Student: One lysine near the very start of my target, a GNAT family N-acetyltransferase from Allomuricauda, meets a strand, a loop and a helix of my 92-residue minibinder.

The target is: MKISFRTCNASDFDVIADLIINLYEEDPGLIQMTKEKAFNTLDLLSKKSDLGAVLVIENKAEIIGYCILINYWSNEYGGNILHIDELYLKPDYRSKGIGSQLIYQLAKSKFANAVELQLEVTPGNSRAKKLYEKLGFTVRKNTAYEMGLD

The starting design is: NDEDDSSKKFKLIVTWGPGGPYYFFEITKKNGKWHLRFATNDDEENYEFDTLDELLDKFEELGDEINEEGDEDIEVLVSHYIKLARETFEDQ

Here is the predicted structure of the unmutated complex.
């Protein structure tokens, strides 16, 4: 395999949007994902690199996955936090260390000049939790709250 | 950010070979100049050019240097990344 992680371009949007739909079909949430929402996110992040990035994951020139990264400034950490919002690989490319390799490279390269990487794991996903702890993540102490704005 | 004038970046991370070296390329436009950052595990080089074409010529040269064994798959991939980099900046 020859794996690469690269900037997403407009020519990728159709393919990446389909992969985003696949992720949400495999792991449905309370809110339906739509191709329109996927395009809006891809378009926004391609134009405003301050907000984050979408990385296309390729084996050679074949698109096999994507990663959505979100930037936010933290006064507490004194720098940019890079949030790994979504990480998707096509089924045939899972459990081959590709996701771990991306995370390692984001950390080593200090992608987007980040001082910290963050992510969230669903409570029942003990396998992902063990993986991320092995990679050096620790559980955050504070409880997160949310409120929908209609 | 210092790049508010340039708006877009092209980033590429490649891992090739068993236990493979990592290579990081970043292309930005800042203050009318084209910047290429090329990093490995041990080293980082920064280049500045007047045009994107000059930068992409250097990118190809660096791709050839890291392809010491003349792997045809890597030759095709270097051309692929050059095309993608142009796409990133042509919509500007």
């Amino acid at each position: 395999m020859k794996i690469s992680f690269r900037t997403c371009n407009a020519s990728d949007f159709d393919v990446i949007a389909d992969l985003i739909i696949n992720l949400y079909e495999e792991d449905p949430g309370l809110i339906q994902m739509t191709k329109e929402k996927a395009f809006n996110t891809l378009d926004l992040l391609s134009k405003k690199s301050d907000l984050g990035a979408v990385l296309v994951i390729e084996n050679k020139a074949e698109i096999i996955g994507y990663c959505i990264l979100i930037n936010y400034w933290s006064n507490e950490y004194g720098g940019n936090i890079l949030h790994i919002d979504e990480l998707y690989l096509k089924p045939d490319y899972r459990s081959k260390g590709i996701g771990s390799q991306l995370i390692y490279q984001l950390a080593k390269s200090k992608f987007a000049n980040a001082v910290e990487l963050q992510l969230e794991v669903t409570p029942g996903n003990s396998r992902a939790k063990k993986l991320y702890e092995k990679l050096g993540f620790t559980v955050r102490k504070n409880t997160a709250y949310e409120m929908g704005l209609d | 950010n210092d790049e508010d004038d340039s708006s877009k970046k092209f980033k590429l991370i490649v891992t090739w070979g068993p236990g493979g070296p990592y290579y990081f390329f970043e292309i930005t436009k800042k203050n009318g100049k084209w910047h290429l950052r090329f990093a490995t595990n041990d080293d980082e080089e920064n280049y500045e050019f007047d045009t994107l074409d000059e930068l992409l010529d250097k990118f190809e040269e660096l791709g050839d240097e890291i392809n010491e064994e003349g792997d045809e798959d890597i030759e095709v991939l270097v051309s692929h990344y050059i095309k993608l980099a142009r796409e990133t900046f042509e919509d500007q």

Tutor: That is target Lys2. The binder's first strand pairs with target residues Ile3 to Thr7, while its second helix lies across Lys2, Ser4, Arg6 and their neighbours. All structures and outcomes here are computed, not measured.

Student: Binder Thr88, in that helix, hydrogen-bonds to target Asn9. Does Thr88 to Ile improve binding, or is it a liability?

Tutor: It's predicted to be a serious liability, with no reliable pose emerging. Isoleucine lacks the hydroxyl, so losing that bond may be the cause.

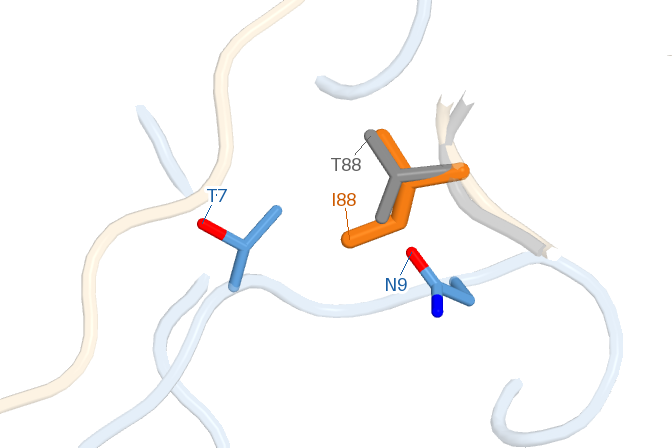
Thr88 to Ile, overlaid on the earlier pose near target Thr7 and Asn9, with the old side chain gray, the new orange and the target blue. Throughout, dashed lines are the polar contacts of just the one model drawn; the description keeps to bonds found in a majority of the models.

Student: Back on the starting design, Phe10 rests on target Thr7, Tyr22 rests on Gln105, and Asn41 grazes Lys108. How would you describe the impact of Phe10 to Met, Tyr22 to Trp and Asn41 to Arg?

Tutor: Strongly negative, most likely. Met10 and Trp22 hardly reach the target, and Arg41 brings positive charge near target Lys108. Looser packing and repulsion could both contribute.

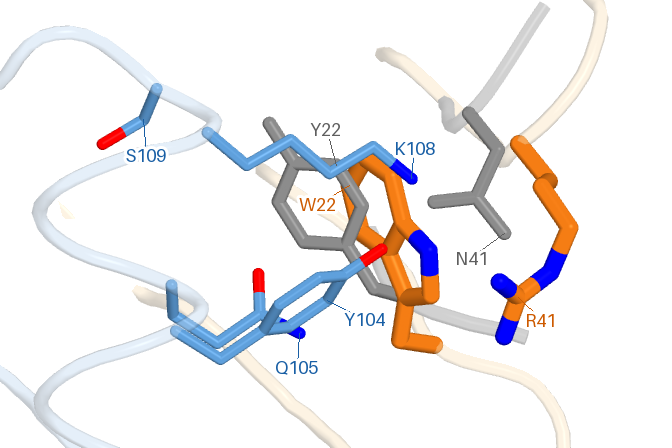
Tyr22 to Trp and Asn41 to Arg, near target Gln105 and Lys108.

Student: Binder Lys11 pairs its backbone with target Thr7 and leans on Phe111. Is Lys11 to Ala enhancing, neutral or detrimental?

Tutor: Neutral, as modelled, so it isn't kept. Alanine preserves both interactions, suggesting the long side chain is dispensable.

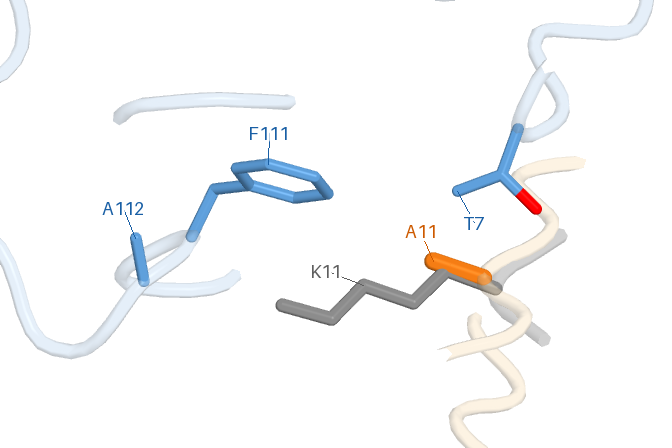
Lys11 to Ala, beside target Thr7 and Phe111.

Student: Binder Trp16 lies against target Lys2. Is binding gained or reduced with Trp16 to Arg?

Tutor: Reduced, by prediction. Arginine finds no lasting contact, plausibly because a positive side chain is a poor neighbour for lysine.

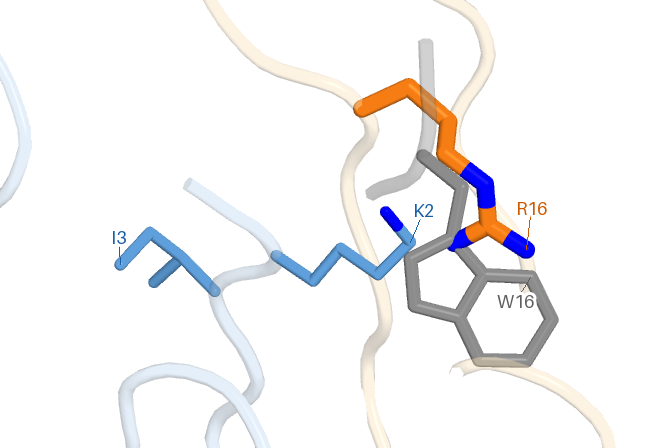
Trp16 to Arg, near target Lys2 and Ile3.

Student: Binder Thr15 pairs with target Ile3 and touches Gln101. Is Thr15 to Val worth synthesizing, combined with Phe10 to Leu and Tyr22 to Ser, which sit by Thr7 and Gln105?

Tutor: No, it's expected to bind worse. Val15 keeps the pairing and Ser22 hydrogen-bonds to target Gln105, but Leu10 only skims Thr7. Giving up two aromatic rings may outweigh the new bond, though no single mutation can be blamed.

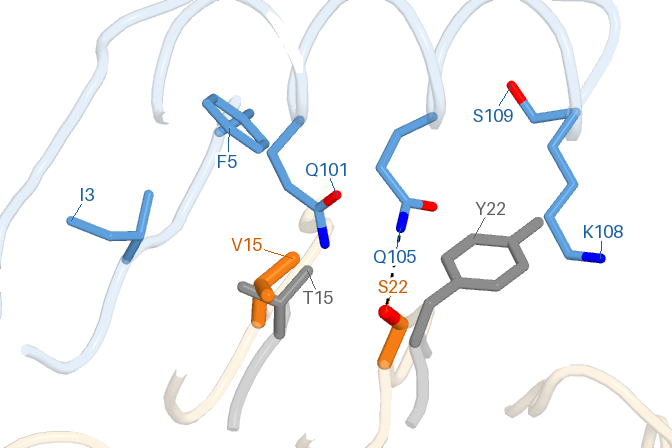
Thr15 to Val and Tyr22 to Ser, near target Ile3, Gln101 and Gln105.

Student: Binder Ser7, in a loop, just brushes target Ser49. Could Ser7 to Phe cost some grip?

Tutor: Yes, the predicted grip loosens. Phenylalanine also only brushes Ser49, so the contacts don't explain it.

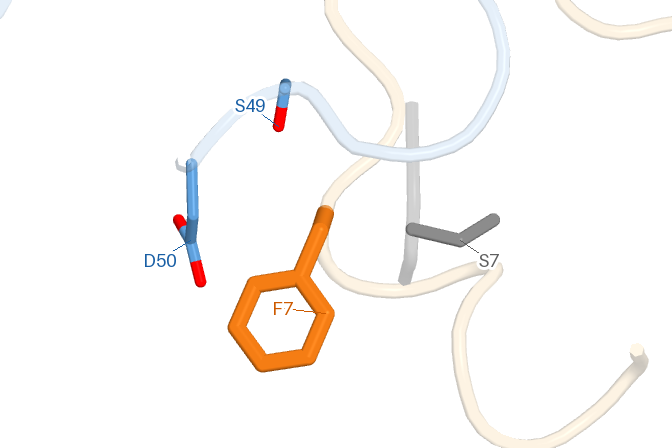
Ser7 to Phe, near target Ser49 and Asp50.

Student: Binder Lys9 grazes target Thr7, Lys11 meets Thr7 and Phe111, and Tyr81 packs and hydrogen-bonds with Ser4. Do Lys9 to Arg, Lys11 to Met and Tyr81 to Ile help, or are they a liability?

Tutor: A predicted liability, so the starting design remains the best design so far. Arg9 stays peripheral and Met11 adds contact with target Leu55. Ile81 trades Ser4 for Arg6, while binder Leu77 and His80 lose packing. A less settled helix may be responsible.

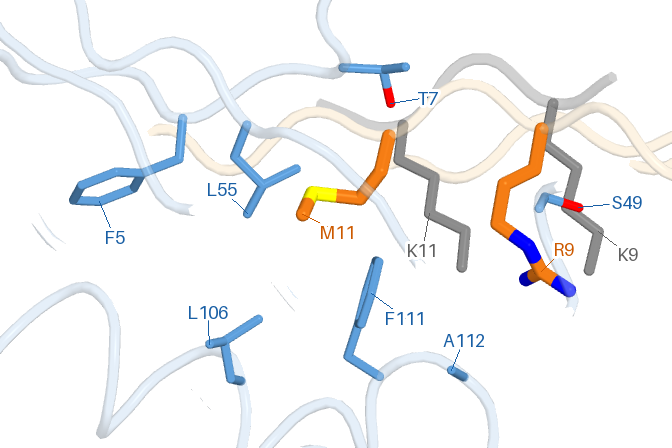
Lys11 to Met and Lys9 to Arg, near target Thr7, Ser49, Leu55 and Phe111.

Student: Binder Gly17 has no steady contact, Ser7 brushes target Ser49, and Lys11 meets Thr7 and Phe111. What is the impact of Ser7 to Gly, Lys11 to Ala and Gly17 to Leu?

Tutor: Positive, most likely, and all three carry forward. Gly7 bonds to target Ser49 through its backbone, perhaps helped by glycine's flexibility. Leu17 extends the strand pairing to target Met1 and settles against Ile3, Ile98 and Gln101, a largely greasy patch. Ala11 keeps its contacts and was neutral alone, so the other two probably supply the gain, in unknown shares.

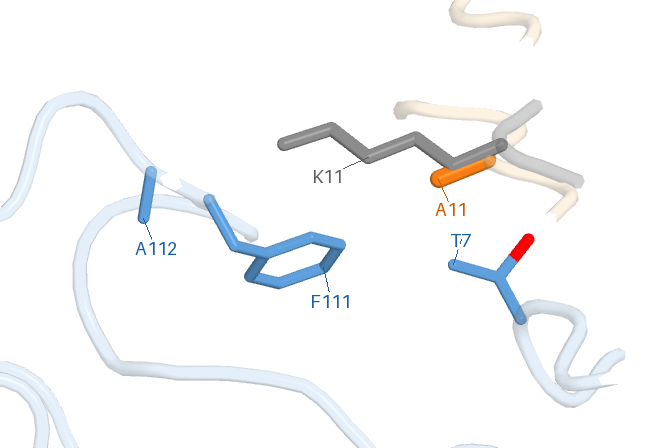
Lys11 to Ala, with target Thr7, Phe111 and Ala112.

Student: In that design, Ala39 on the third strand makes no lasting target contact. Would you classify Ala39 to Lys as enhancing, neutral or detrimental?

Tutor: Enhancing, by prediction, making this the best design so far. Lys39 hydrogen-bonds to the backbone of target Ser109. Lysine's reach probably matters, and its charge suits the exposed carbonyls at a helix end.

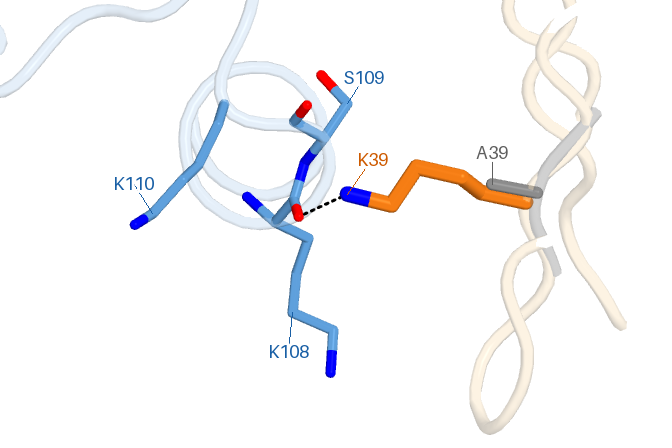
Ala39 to Lys, near target Lys108, Ser109 and Lys110.

Student: Binder Trp16 still lies on target Lys2. Is binding gained or reduced with Trp16 to Asp?

Tutor: Neither; computed binding is about unchanged, and tryptophan stays. Asp16 forms a salt bridge with Lys2 while binder Asp71 loses its own, so one bridge seems simply to replace another.

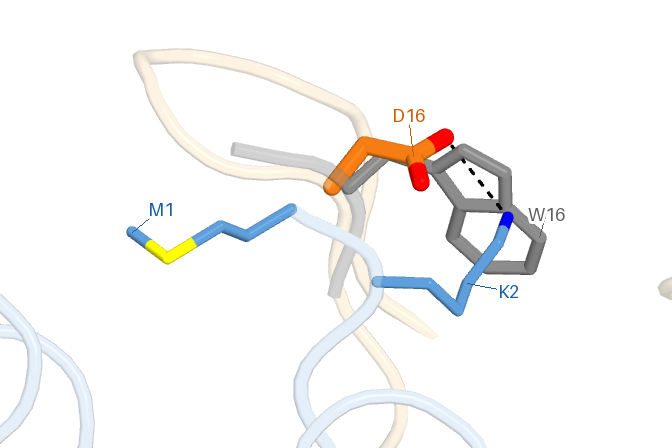
Trp16 to Asp, beside target Met1 and Lys2.

Student: Binder Phe10 now grazes target Arg6 and Thr7, Leu17 covers the Ile3 patch, and Lys39 bonds to Ser109. Is a design with Phe10 to Lys, Leu17 to Ala and Lys39 to Pro worth making?

Tutor: No, it's predicted to bind far worse. The pose shifts: Lys10 bonds to target Thr7, but binder Gly7 and Ala11 lose their backbone bonds. Ala17 scarcely reaches Met1, and Pro39 loses touch. Several anchors go together, and proline may also distort its strand.

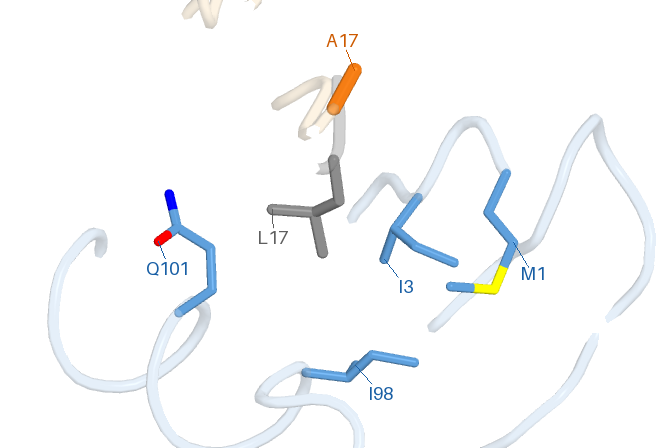
Leu17 to Ala, near target Met1, Ile3, Ile98 and Gln101.

Student: Binder Pro21, on the second strand, has no regular target partner. Could Pro21 to Ser cost any grip?

Tutor: No, the modelled grip stays about the same, and the mutation isn't kept. Ser21 only skims target Gln105. Elsewhere, binder Glu75 replaces Asp71 opposite Lys2, and gains and losses apparently cancel.

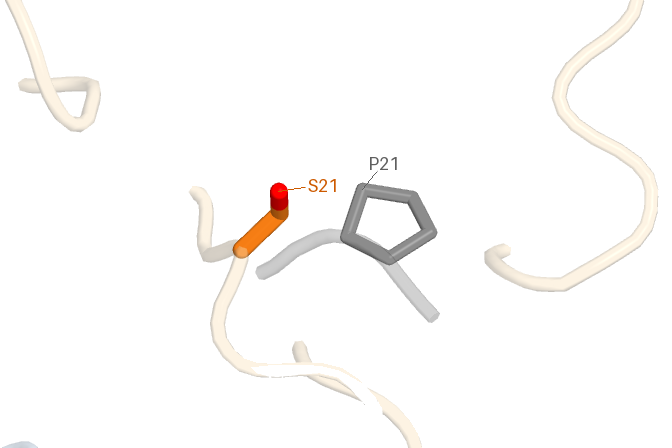
Pro21 to Ser, with no target residue close enough to draw.

Student: Phe10 touches target Arg6 and Thr7 only lightly. Does Phe10 to Tyr improve binding, or is it a liability?

Tutor: A large predicted liability. Tyr10 rests on Thr7, yet the binder's salt bridges to Lys2 and Lys60 disappear. Local contacts don't explain this; perhaps phenylalanine supports the binder's own fold.

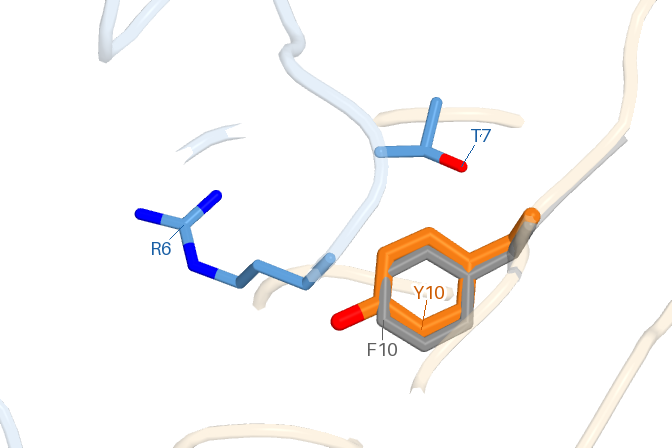
Phe10 to Tyr, beside target Arg6 and Thr7.

Student: Binder Glu87 hydrogen-bonds to target Asn9 and Ser11, Tyr22 rests on Gln105, and Phe10 grazes Arg6 and Thr7. What is the impact of Phe10 to Leu, Tyr22 to Thr and Glu87 to Phe?

Tutor: Very negative, most likely, with no dependable pose. Phenylalanine cannot make glutamate's hydrogen bonds, but every design replacing Phe10 also fares worse, so the blame can't be assigned.

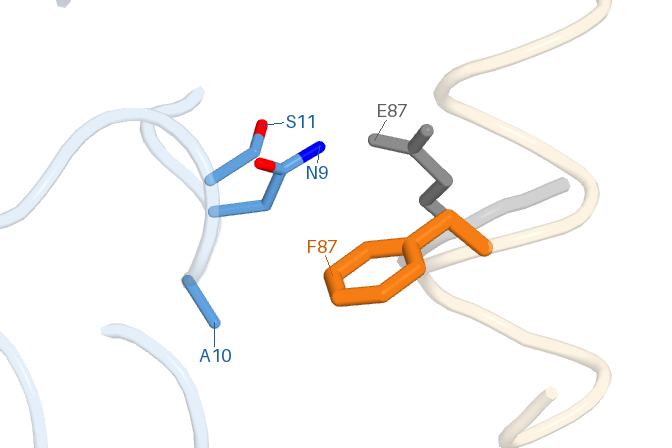
Glu87 to Phe, overlaid on the earlier pose near target Asn9 and Ser11.

Student: Binder Asp5 has no steady contact, His80 meets target Glu58 and Ala61, and Tyr81 bonds to Ser4. Are Asp5 to Asn, His80 to Arg and Tyr81 to Asn enhancing, neutral or detrimental?

Tutor: Neutral overall, as computed, so they aren't kept. Asn5 stays out of contact. Arg80 forms a salt bridge with target Glu58 but approaches positive Arg6, while Asn81 gives up Ser4. These effects may offset each other.

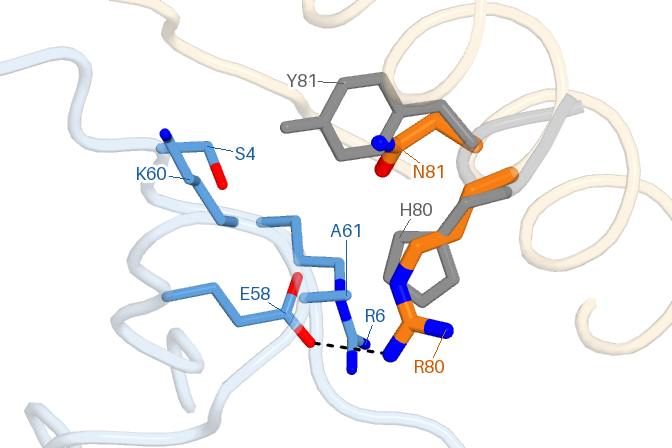
His80 to Arg and Tyr81 to Asn, near target Ser4, Arg6, Glu58 and Ala61.

Student: Which design comes out best overall?

Tutor: The one with Ser7 to Gly, Lys11 to Ala, Gly17 to Leu and Ala39 to Lys. It has a confidently modelled interface and is predicted to bind better than the start.

Its sequence is: NDEDDSGKKFALIVTWLPGGPYYFFEITKKNGKWHLRFKTNDDEENYEFDTLDELLDKFEELGDEINEEGDEDIEVLVSHYIKLARETFEDQ

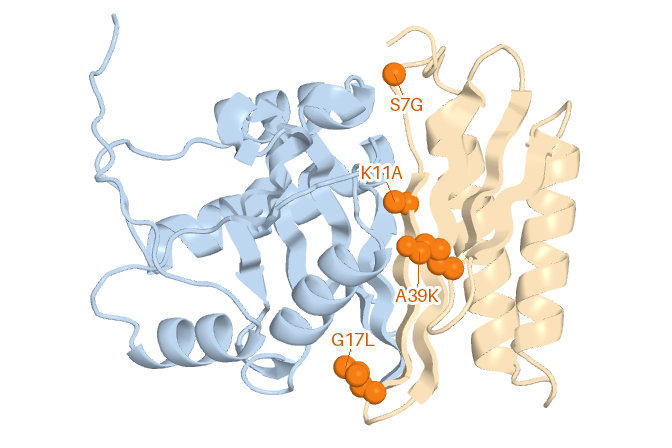
The final complex, with the target pale blue, the binder pale orange and the changed side chains as orange spheres.

Student: So what does this target want from a binder?

Tutor: The predictions favor backbone pairing from binder positions 11, 13, 15 and 17 to target Thr7, Phe5, Ile3 and Met1. Alanine suffices at 11. The best design combines leucine at 17 for the Ile3 and Ile98 patch with glycine at 7 beside Ser49, and benefits from lysine at 39 reaching Ser109.

Target Lys2 accepts tryptophan or aspartate at binder position 16, and acidic binder residues meet both Lys2 and Lys60. Along the helix, the predictions favor polar partners for target Asn9 and Ser11, especially Thr88.

They argue against arginine at 16, phenylalanine at 7, isoleucine at 88 and, less certainly, replacing Tyr22. They also favor keeping Phe10, where even an added hydroxyl is predicted to be very costly.